The site in this study asks a binder to cover greasy and charged surface at once. The target, a cobalamin B12-binding domain-containing protein from Belnapia, presents aromatic and aliphatic side chains along a helical face, with arginines and loops nearby. Every structure here is computed, and every change in binding is a prediction rather than a measurement.

Target sequence: MADTAPIDALGAMLLQHDFASAVAYVEATHRSGMAVEDVYLDLLAPTARLLGQFWADDVCDFATVTLGLGQLRRIRESLVSHLVEGAQPLRAAGHSVLLVPVPGEQHVFGLEMVADFFRRAGWQAQSVPIRSISDLTGMLRRVHVDILGLTLGGTQRMDLLAATIRKARQASRNRGMAVMVGGPAFVGHPEYAALVGADATAADAREAPIQAARLLRLLVERA

Starting design, an 85-residue minibinder: MTVDEVFDQLMSLLKNSDDPEDMNFYLPNYVSYLHSKKESASKEERKKIVENLKELIEYVKGKEGEVFGKPDVEELEDLLEFFSR

In silico complex, binder last:
Amino acid sequence: MADTAPIDALGAMLLQHDFASAVAYVEATHRSGMAVEDVYLDLLAPTARLLGQFWADDVCDFATVTLGLGQLRRIRESLVSHLVEGAQPLRAAGHSVLLVPVPGEQHVFGLEMVADFFRRAGWQAQSVPIRSISDLTGMLRRVHVDILGLTLGGTQRMDLLAATIRKARQASRNRGMAVMVGGPAFVGHPEYAALVGADATAADAREAPIQAARLLRLLVERA
Amino acid sequence: MTVDEVFDQLMSLLKNSDDPEDMNFYLPNYVSYLHSKKESASKEERKKIVENLKELIEYVKGKEGEVFGKPDVEELEDLLEFFSR
Repeated sequence: MADTAPIDALGAMLLQHDFASAVAYVEATHRSGMAVEDVYLDLLAPTARLLGQFWADDVCDFATVTLGLGQLRRIRESLVSHLVEGAQPLRAAGHSVLLVPVPGEQHVFGLEMVADFFRRAGWQAQSVPIRSISDLTGMLRRVHVDILGLTLGGTQRMDLLAATIRKARQASRNRGMAVMVGGPAFVGHPEYAALVGADATAADAREAPIQAARLLRLLVERA
Repeated sequence: MTVDEVFDQLMSLLKNSDDPEDMNFYLPNYVSYLHSKKESASKEERKKIVENLKELIEYVKGKEGEVFGKPDVEELEDLLEFFSR
């Protein structure tokens, strides 16, 4: 049984605009022994999802959710140096990864978090608000990308994701570009990656750079 | 909330902020909201979004050189083009 009490506590502080307490709470959680990567995955990300759910359920208004998400981004940014300190790059480090939402998806906080984990592993990572297929393909024609990462929240847009992947591969100036997919749609269903035409999926942000490095290694072996 | 109510709240947040860097934290959530409206907005909502985006773009351009860069304005302009069709 997952303990949601820390998530509920942080969420309540953010909804009440008690940002000083929110910062102190996250810092205390880290000092009590929770590693920064676990703070990201088990506290910050779930709290962002909770705030998004409150807005979706009309529990709170746009201003309240936006202020809360903004504070979570500030907390994430304040922790980035701790995430990368002491980390050892993966052997495939130095390669580029482009992380974008599937067109119409709203989960930008999660992508920023994934980018931080890639940077910790030594990748040149960008989380980019490219929200249309034409914007994505335009960028892929101009910029060399080793890994394209796409996130999908639900299975309703699987066909759009598959079409996006096909067009991204056609447009990419890197003919060897690999495609990874992630997000809630793939939890418990790793086989969906192949159905949409991706090369791999990762269970979470911690695993994403590991799977990306493995994928690059396989592609080099085939060349 | 209506399209105009969301926009009014965004503008209130931006105009009442004491820290010009706050724009970097508030605009992404509004942009995400507009992307969610690409497939669902009614013809009436699209007209309102166009008017709101024109006002937002002018506001953001007035802050150029403080916080908001050219790429962020470009995304707002792309959304304006989309909803204007």

Initially, binder helix 1 lies against target D61 to L67, helix 2 reaches from target W55 to R74 and the neighboring loops, and helix 4 meets target R131. Edits are always to the binder, and each trial is compared with the parent sequence, the best design so far.

Trial 1 is E21→K, at a helix 2 position with no steady target contact. The edit is predicted to be helpful and enters the parent sequence. The lysine only grazes target R73, while binder F25 gains packing on target L69 and binder N29 on target T66. Helix 2 may sit better, though the lysine's own contact explains little.

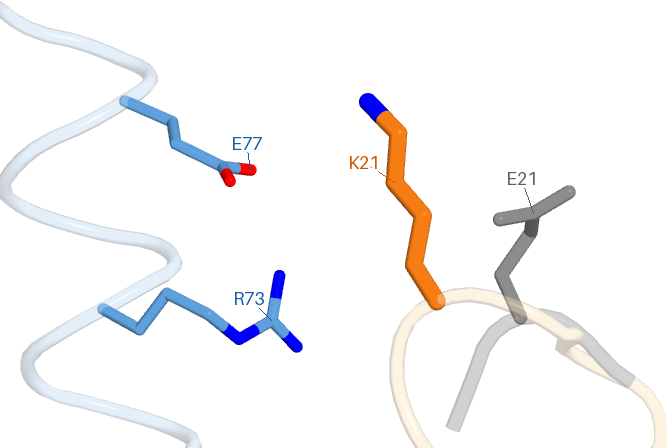
E21→K near target R73 and E77, with the old side chain gray, the new one orange and target residues blue. These views use one predicted model apiece and draw its polar contacts as dashes; the text counts only contacts that most of the models share.

Trial 2, E75→P, replaces a helix 4 glutamate that forms a salt bridge with target R131. The prediction is that this is harmful. The pose shifts, and proline scarcely reaches R131. It probably offers nothing in place of the ion pair, and may also strain the helix.

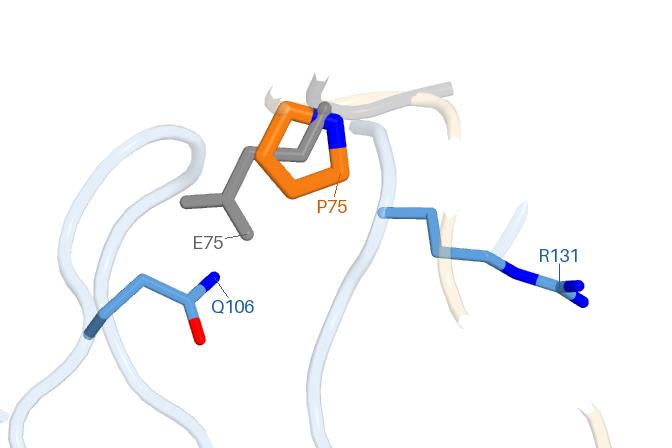
E75→P with target Q106 and R131, the old binder laid onto the new pose.

Trial 3 makes L13→K in helix 1, where leucine packs on target A63, T66 and L67. This is predicted to be very harmful. No reliable binding arrangement emerges, plausibly because a charge is costly to bury against this largely nonpolar patch.

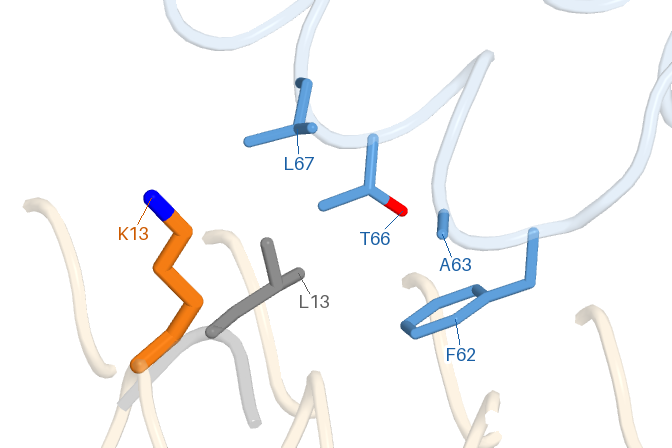
L13→K with target F62, A63, T66 and L67.

Trial 4 tries E75→W, again replacing the salt bridge to target R131. The change is predicted to be helpful and is carried forward. Tryptophan packs on R131, and binder H35 moves from that arginine to target G104. A broad ring against arginine's long, flat-ended side chain seems to more than repay the lost ion pair.

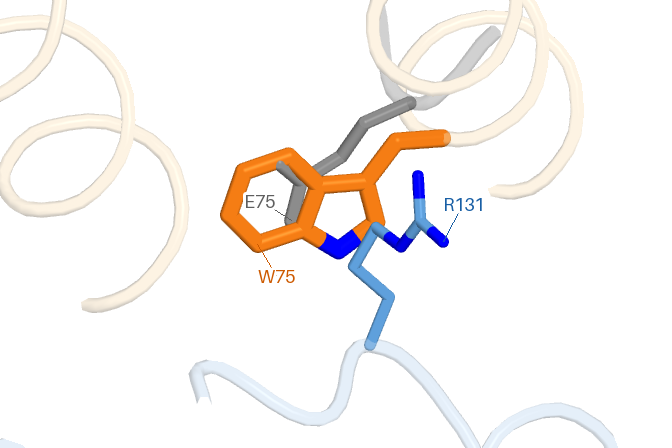
E75→W beside target R131.

Trial 5 combines V6→L, D19→N, D22→E and N29→R. In the parent sequence, V6 packs on target F62 and N29 on F62 and T66, while loop residue D19 pairs with target R74 and D22 with R73 and R74. Together the edits are predicted to be harmless, with no gain, and are not kept. L6 also reaches target W55 and R29 adds a hydrogen bond to T66, but N19 loses contact and E22 holds only R74. Binder Y26 and Y30 lose packing too, so gains and losses may cancel.

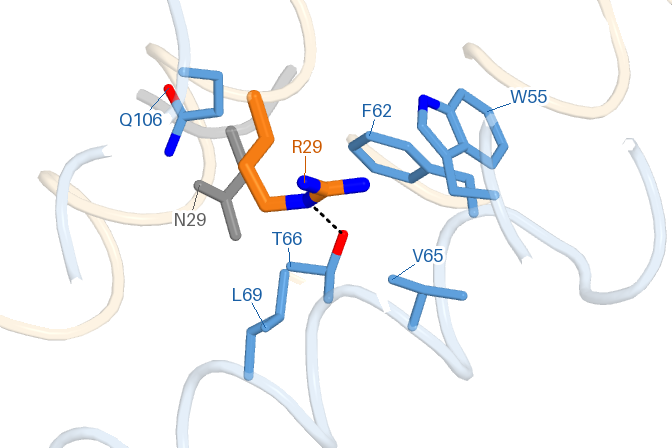
N29→R with target W55, F62, V65, T66, L69 and Q106.

Trial 6 brings Q9→T, L13→F, F25→L and N29→H. In helix 1, Q9 hydrogen-bonds to target D61 and the backbone of F62 and A63, and L13 packs on F62, A63, T66 and L67. In helix 2, F25 covers target T66, L69, G70 and R73, and N29 touches F62 and T66. The set is predicted to be severely harmful. T9 loses the hydrogen bonds, F13 misses F62 and L25 retains only L69. These losses likely outweigh additions such as H29's hydrogen bond to T66, though no edit can be singled out.

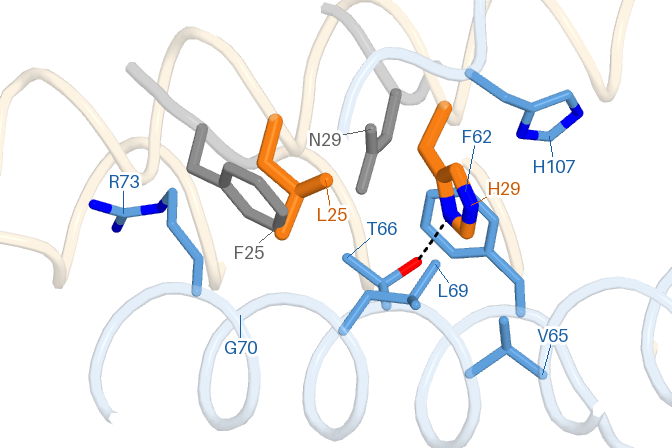
N29→H and F25→L with target F62, V65, T66, L69, G70 and R73.

Trial 7 is S36→D, at a helix 2 serine that now makes no steady contact. Predicted binding hardly moves, so the edit is harmless, and the parent sequence stays. Aspartate finds no partner either, which may explain the indifference.

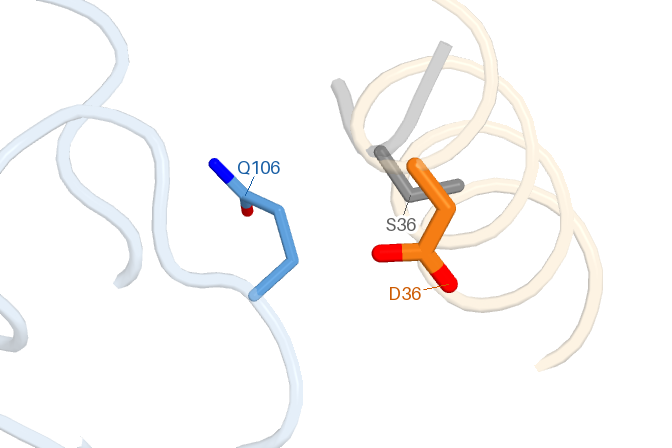
S36→D near target Q106.

In trial 8, L13→M replaces the leucine resting on target F62, A63, T66 and L67. The swap is predicted to be harmless but is not adopted. Methionine touches the same residues, suggesting that another flexible nonpolar chain can fill this space.

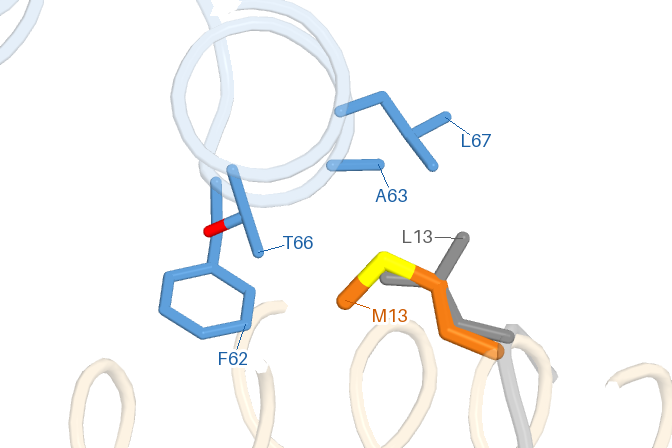
L13→M with target F62, A63, T66 and L67.

Trial 9 makes Y30→V in helix 2, where tyrosine packs on target F62. The predicted effect is strongly harmful. Valine still touches F62, so the contacts do not explain the drop. A small, branched side chain may leave a gap or support the helix less well.

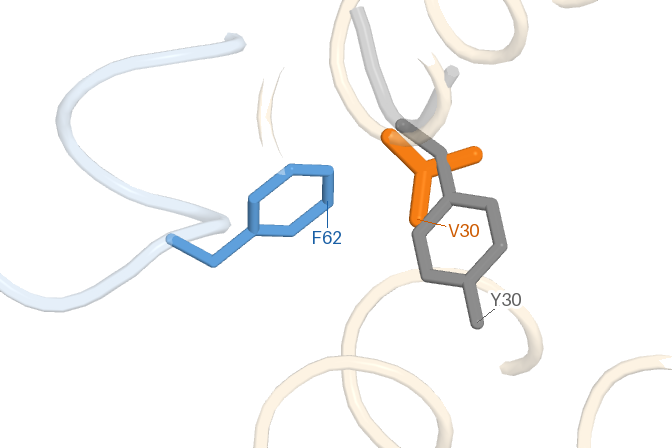
Y30→V beside target F62.

Trial 10, L13→Q, alters the leucine lying on target F62, A63, T66 and L67. It is predicted to be very harmful, and the complex cannot be modelled with confidence. Since lysine does likewise and methionine is tolerated, polarity is the likely problem here, even without charge.

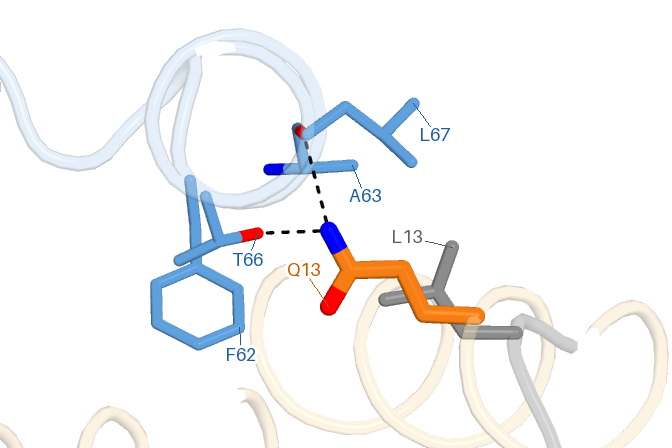
L13→Q with target F62, A63, T66 and L67.

Trial 11 joins P28→Q, N29→M and S36→D in helix 2 with P71→Y in helix 4. P28 and S36 have no steady contacts, N29 packs on target F62 and T66, and P71 brushes target R131. The combination is predicted to be helpful, and all four edits join the parent sequence. M29 extends its packing to target L69, Q28 grazes target V108, and D36 remains unpaired. Y71 packs on target R131 and D135, hydrogen-bonding to D135 and the R131 backbone. Binder E74 and D78 gain salt bridges to R131, and W75 reaches target P129. Fuller coverage of both the helical face and the R131 loop is a plausible cause, but the credit belongs to the group.

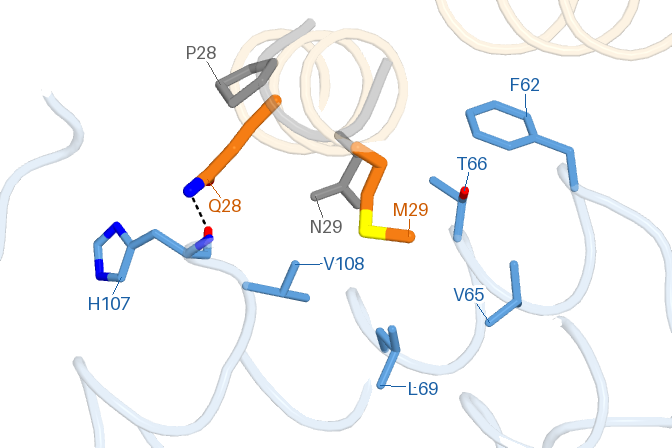
N29→M and P28→Q with target F62, V65, T66, L69, H107 and V108.

Trial 12, E74→D, shortens a helix 4 acid that is paired with target R131. This is predicted to be harmless, and glutamate stays. A backbone hydrogen bond to R131 replaces the salt bridge, suggesting that this particular ion pair is dispensable.

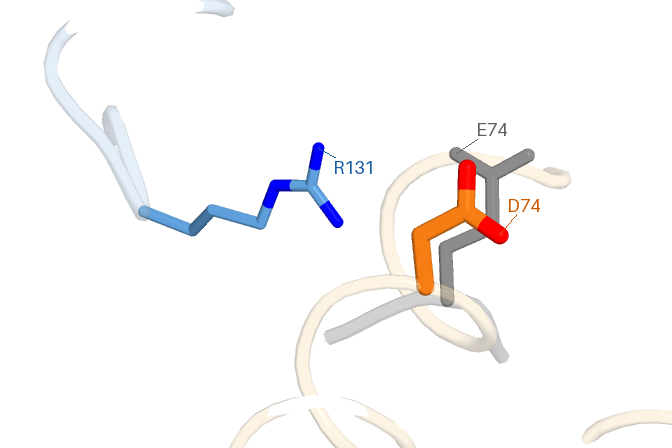
E74→D beside target R131.

Trial 13 makes S42→T at a loop position that does not steadily touch the target. The edit is predicted to be harmless and is left behind. Threonine makes no contact either, so the extra methyl group probably goes unnoticed.

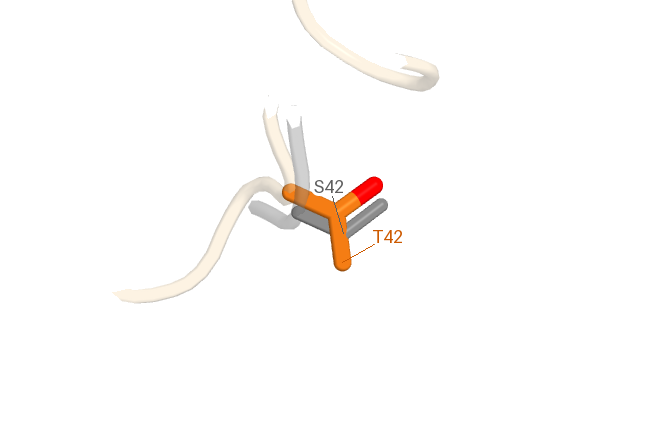
S42→T, with no target residue close enough to be drawn.

Trial 14 combines M1→L, D22→R, D36→Q and E39→S. The terminal M1 packs on target D61 and F62, D22 pairs with target R73 and R74, D36 is free, and E39 skims target R157. In the prediction these edits are highly harmful. L1 loses F62, Q36 and S39 touch nothing steadily, and R22 puts positive charge beside R74. Binder D19 loses its salt bridge and Y71 its hydrogen bonds. Repulsion at the arginines is a reasonable suspect, but it is not tested alone.

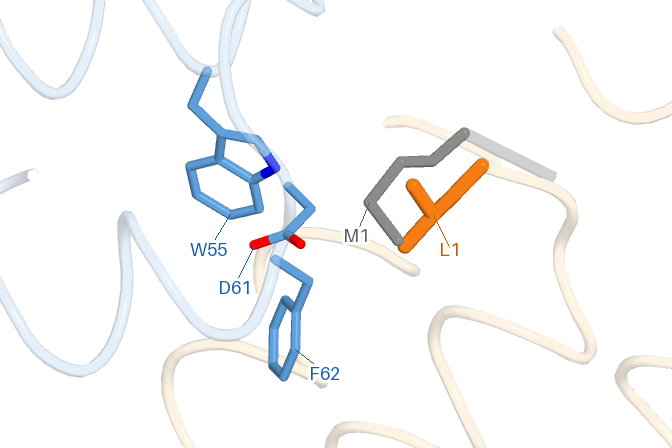
M1→L with target W55, D61 and F62.

Trial 15 is Q28→E, at a glutamine in light contact with target V108. The added charge is predicted to be harmful. Glutamate packs on target P129, while binder Y71 lets go of target R131 and binder D19 loses its salt bridge to target R74. The cost may lie in these indirect changes, whose cause is unclear.

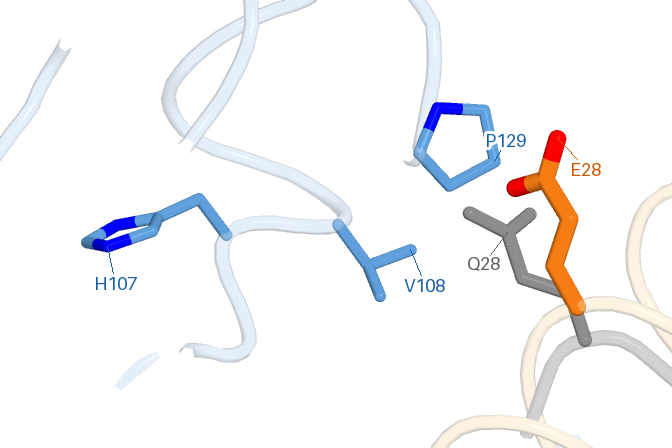
Q28→E with target H107, V108 and P129.

Trial 16 makes F25→K, Y26→M, E74→I and W75→E. F25 covers target T66, L69, G70 and R73, and Y26 packs on T66 and L67. E74 pairs with target R131, and W75 lies on target P129, I130 and R131. This set is predicted to be harmful. K25 forms a salt bridge with target E112 and E75 with R131, but M26 keeps only T66, I74 loses contact, and binder Y71 loses its hydrogen bonds. The new ion pairs apparently cannot replace the lost packing, although the edits are not separated.

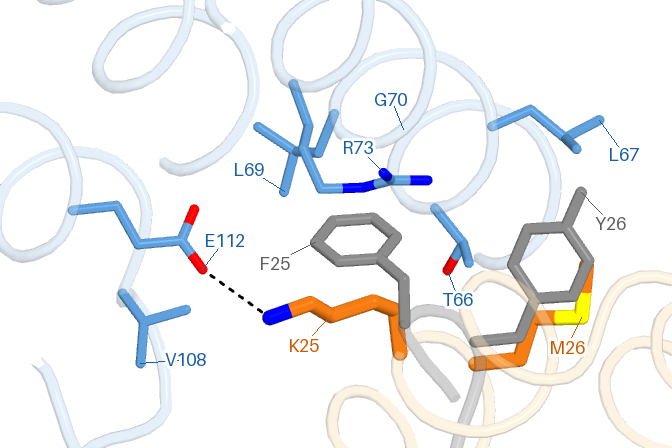
F25→K and Y26→M with target T66, L67, L69, G70, R73 and E112.

Trial 17, Q28→K, changes the glutamine that grazes target V108. It is predicted to be harmless, and the parent sequence is retained. Lysine makes the same faint contact, so this position seems to accept positive charge more readily than negative.

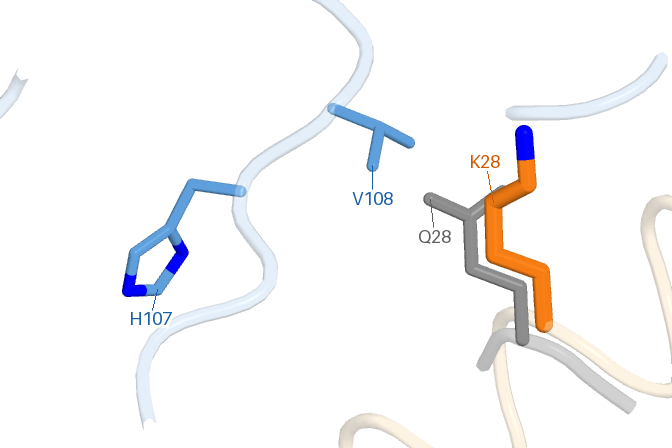
Q28→K with target H107 and V108.

The best design overall comes from trial 11 and carries E21→K, P28→Q, N29→M, S36→D, P71→Y and E75→W. Its interface is modelled with confidence, and it is predicted to bind far better than the start.

Final sequence: MTVDEVFDQLMSLLKNSDDPKDMNFYLQMYVSYLHDKKESASKEERKKIVENLKELIEYVKGKEGEVFGKYDVEWLEDLLEFFSR

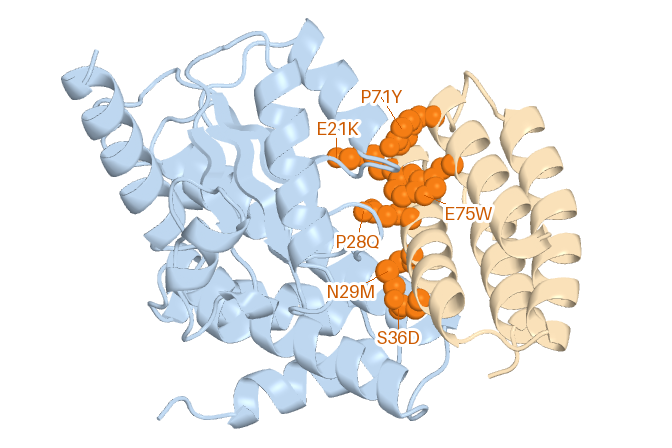
The final complex, with the target pale blue, the binder pale orange and side chains that differ from the start as orange spheres.

The predictions favor nonpolar coverage of target F62, A63, T66, L67 and L69. Binder position 13 needs a side chain such as leucine or methionine, and position 30 prefers tyrosine to valine. F25, Y26 and M29 extend this surface and Q9 hydrogen-bonds at its edge, though all were varied only in groups. Around target R131, the predictions favor tryptophan at binder position 75, accompanied in the best design by Y71 and nearby acids. Binder D19 and D22 complement target R73 and R74, and lysine is preferred to glutamate at binder position 21. The changes to avoid are lysine or glutamine at 13, valine at 30, proline at 75 and glutamate at 28, and, less certainly, positive charge at 22 or trading the interface's aromatic rings for salt bridges.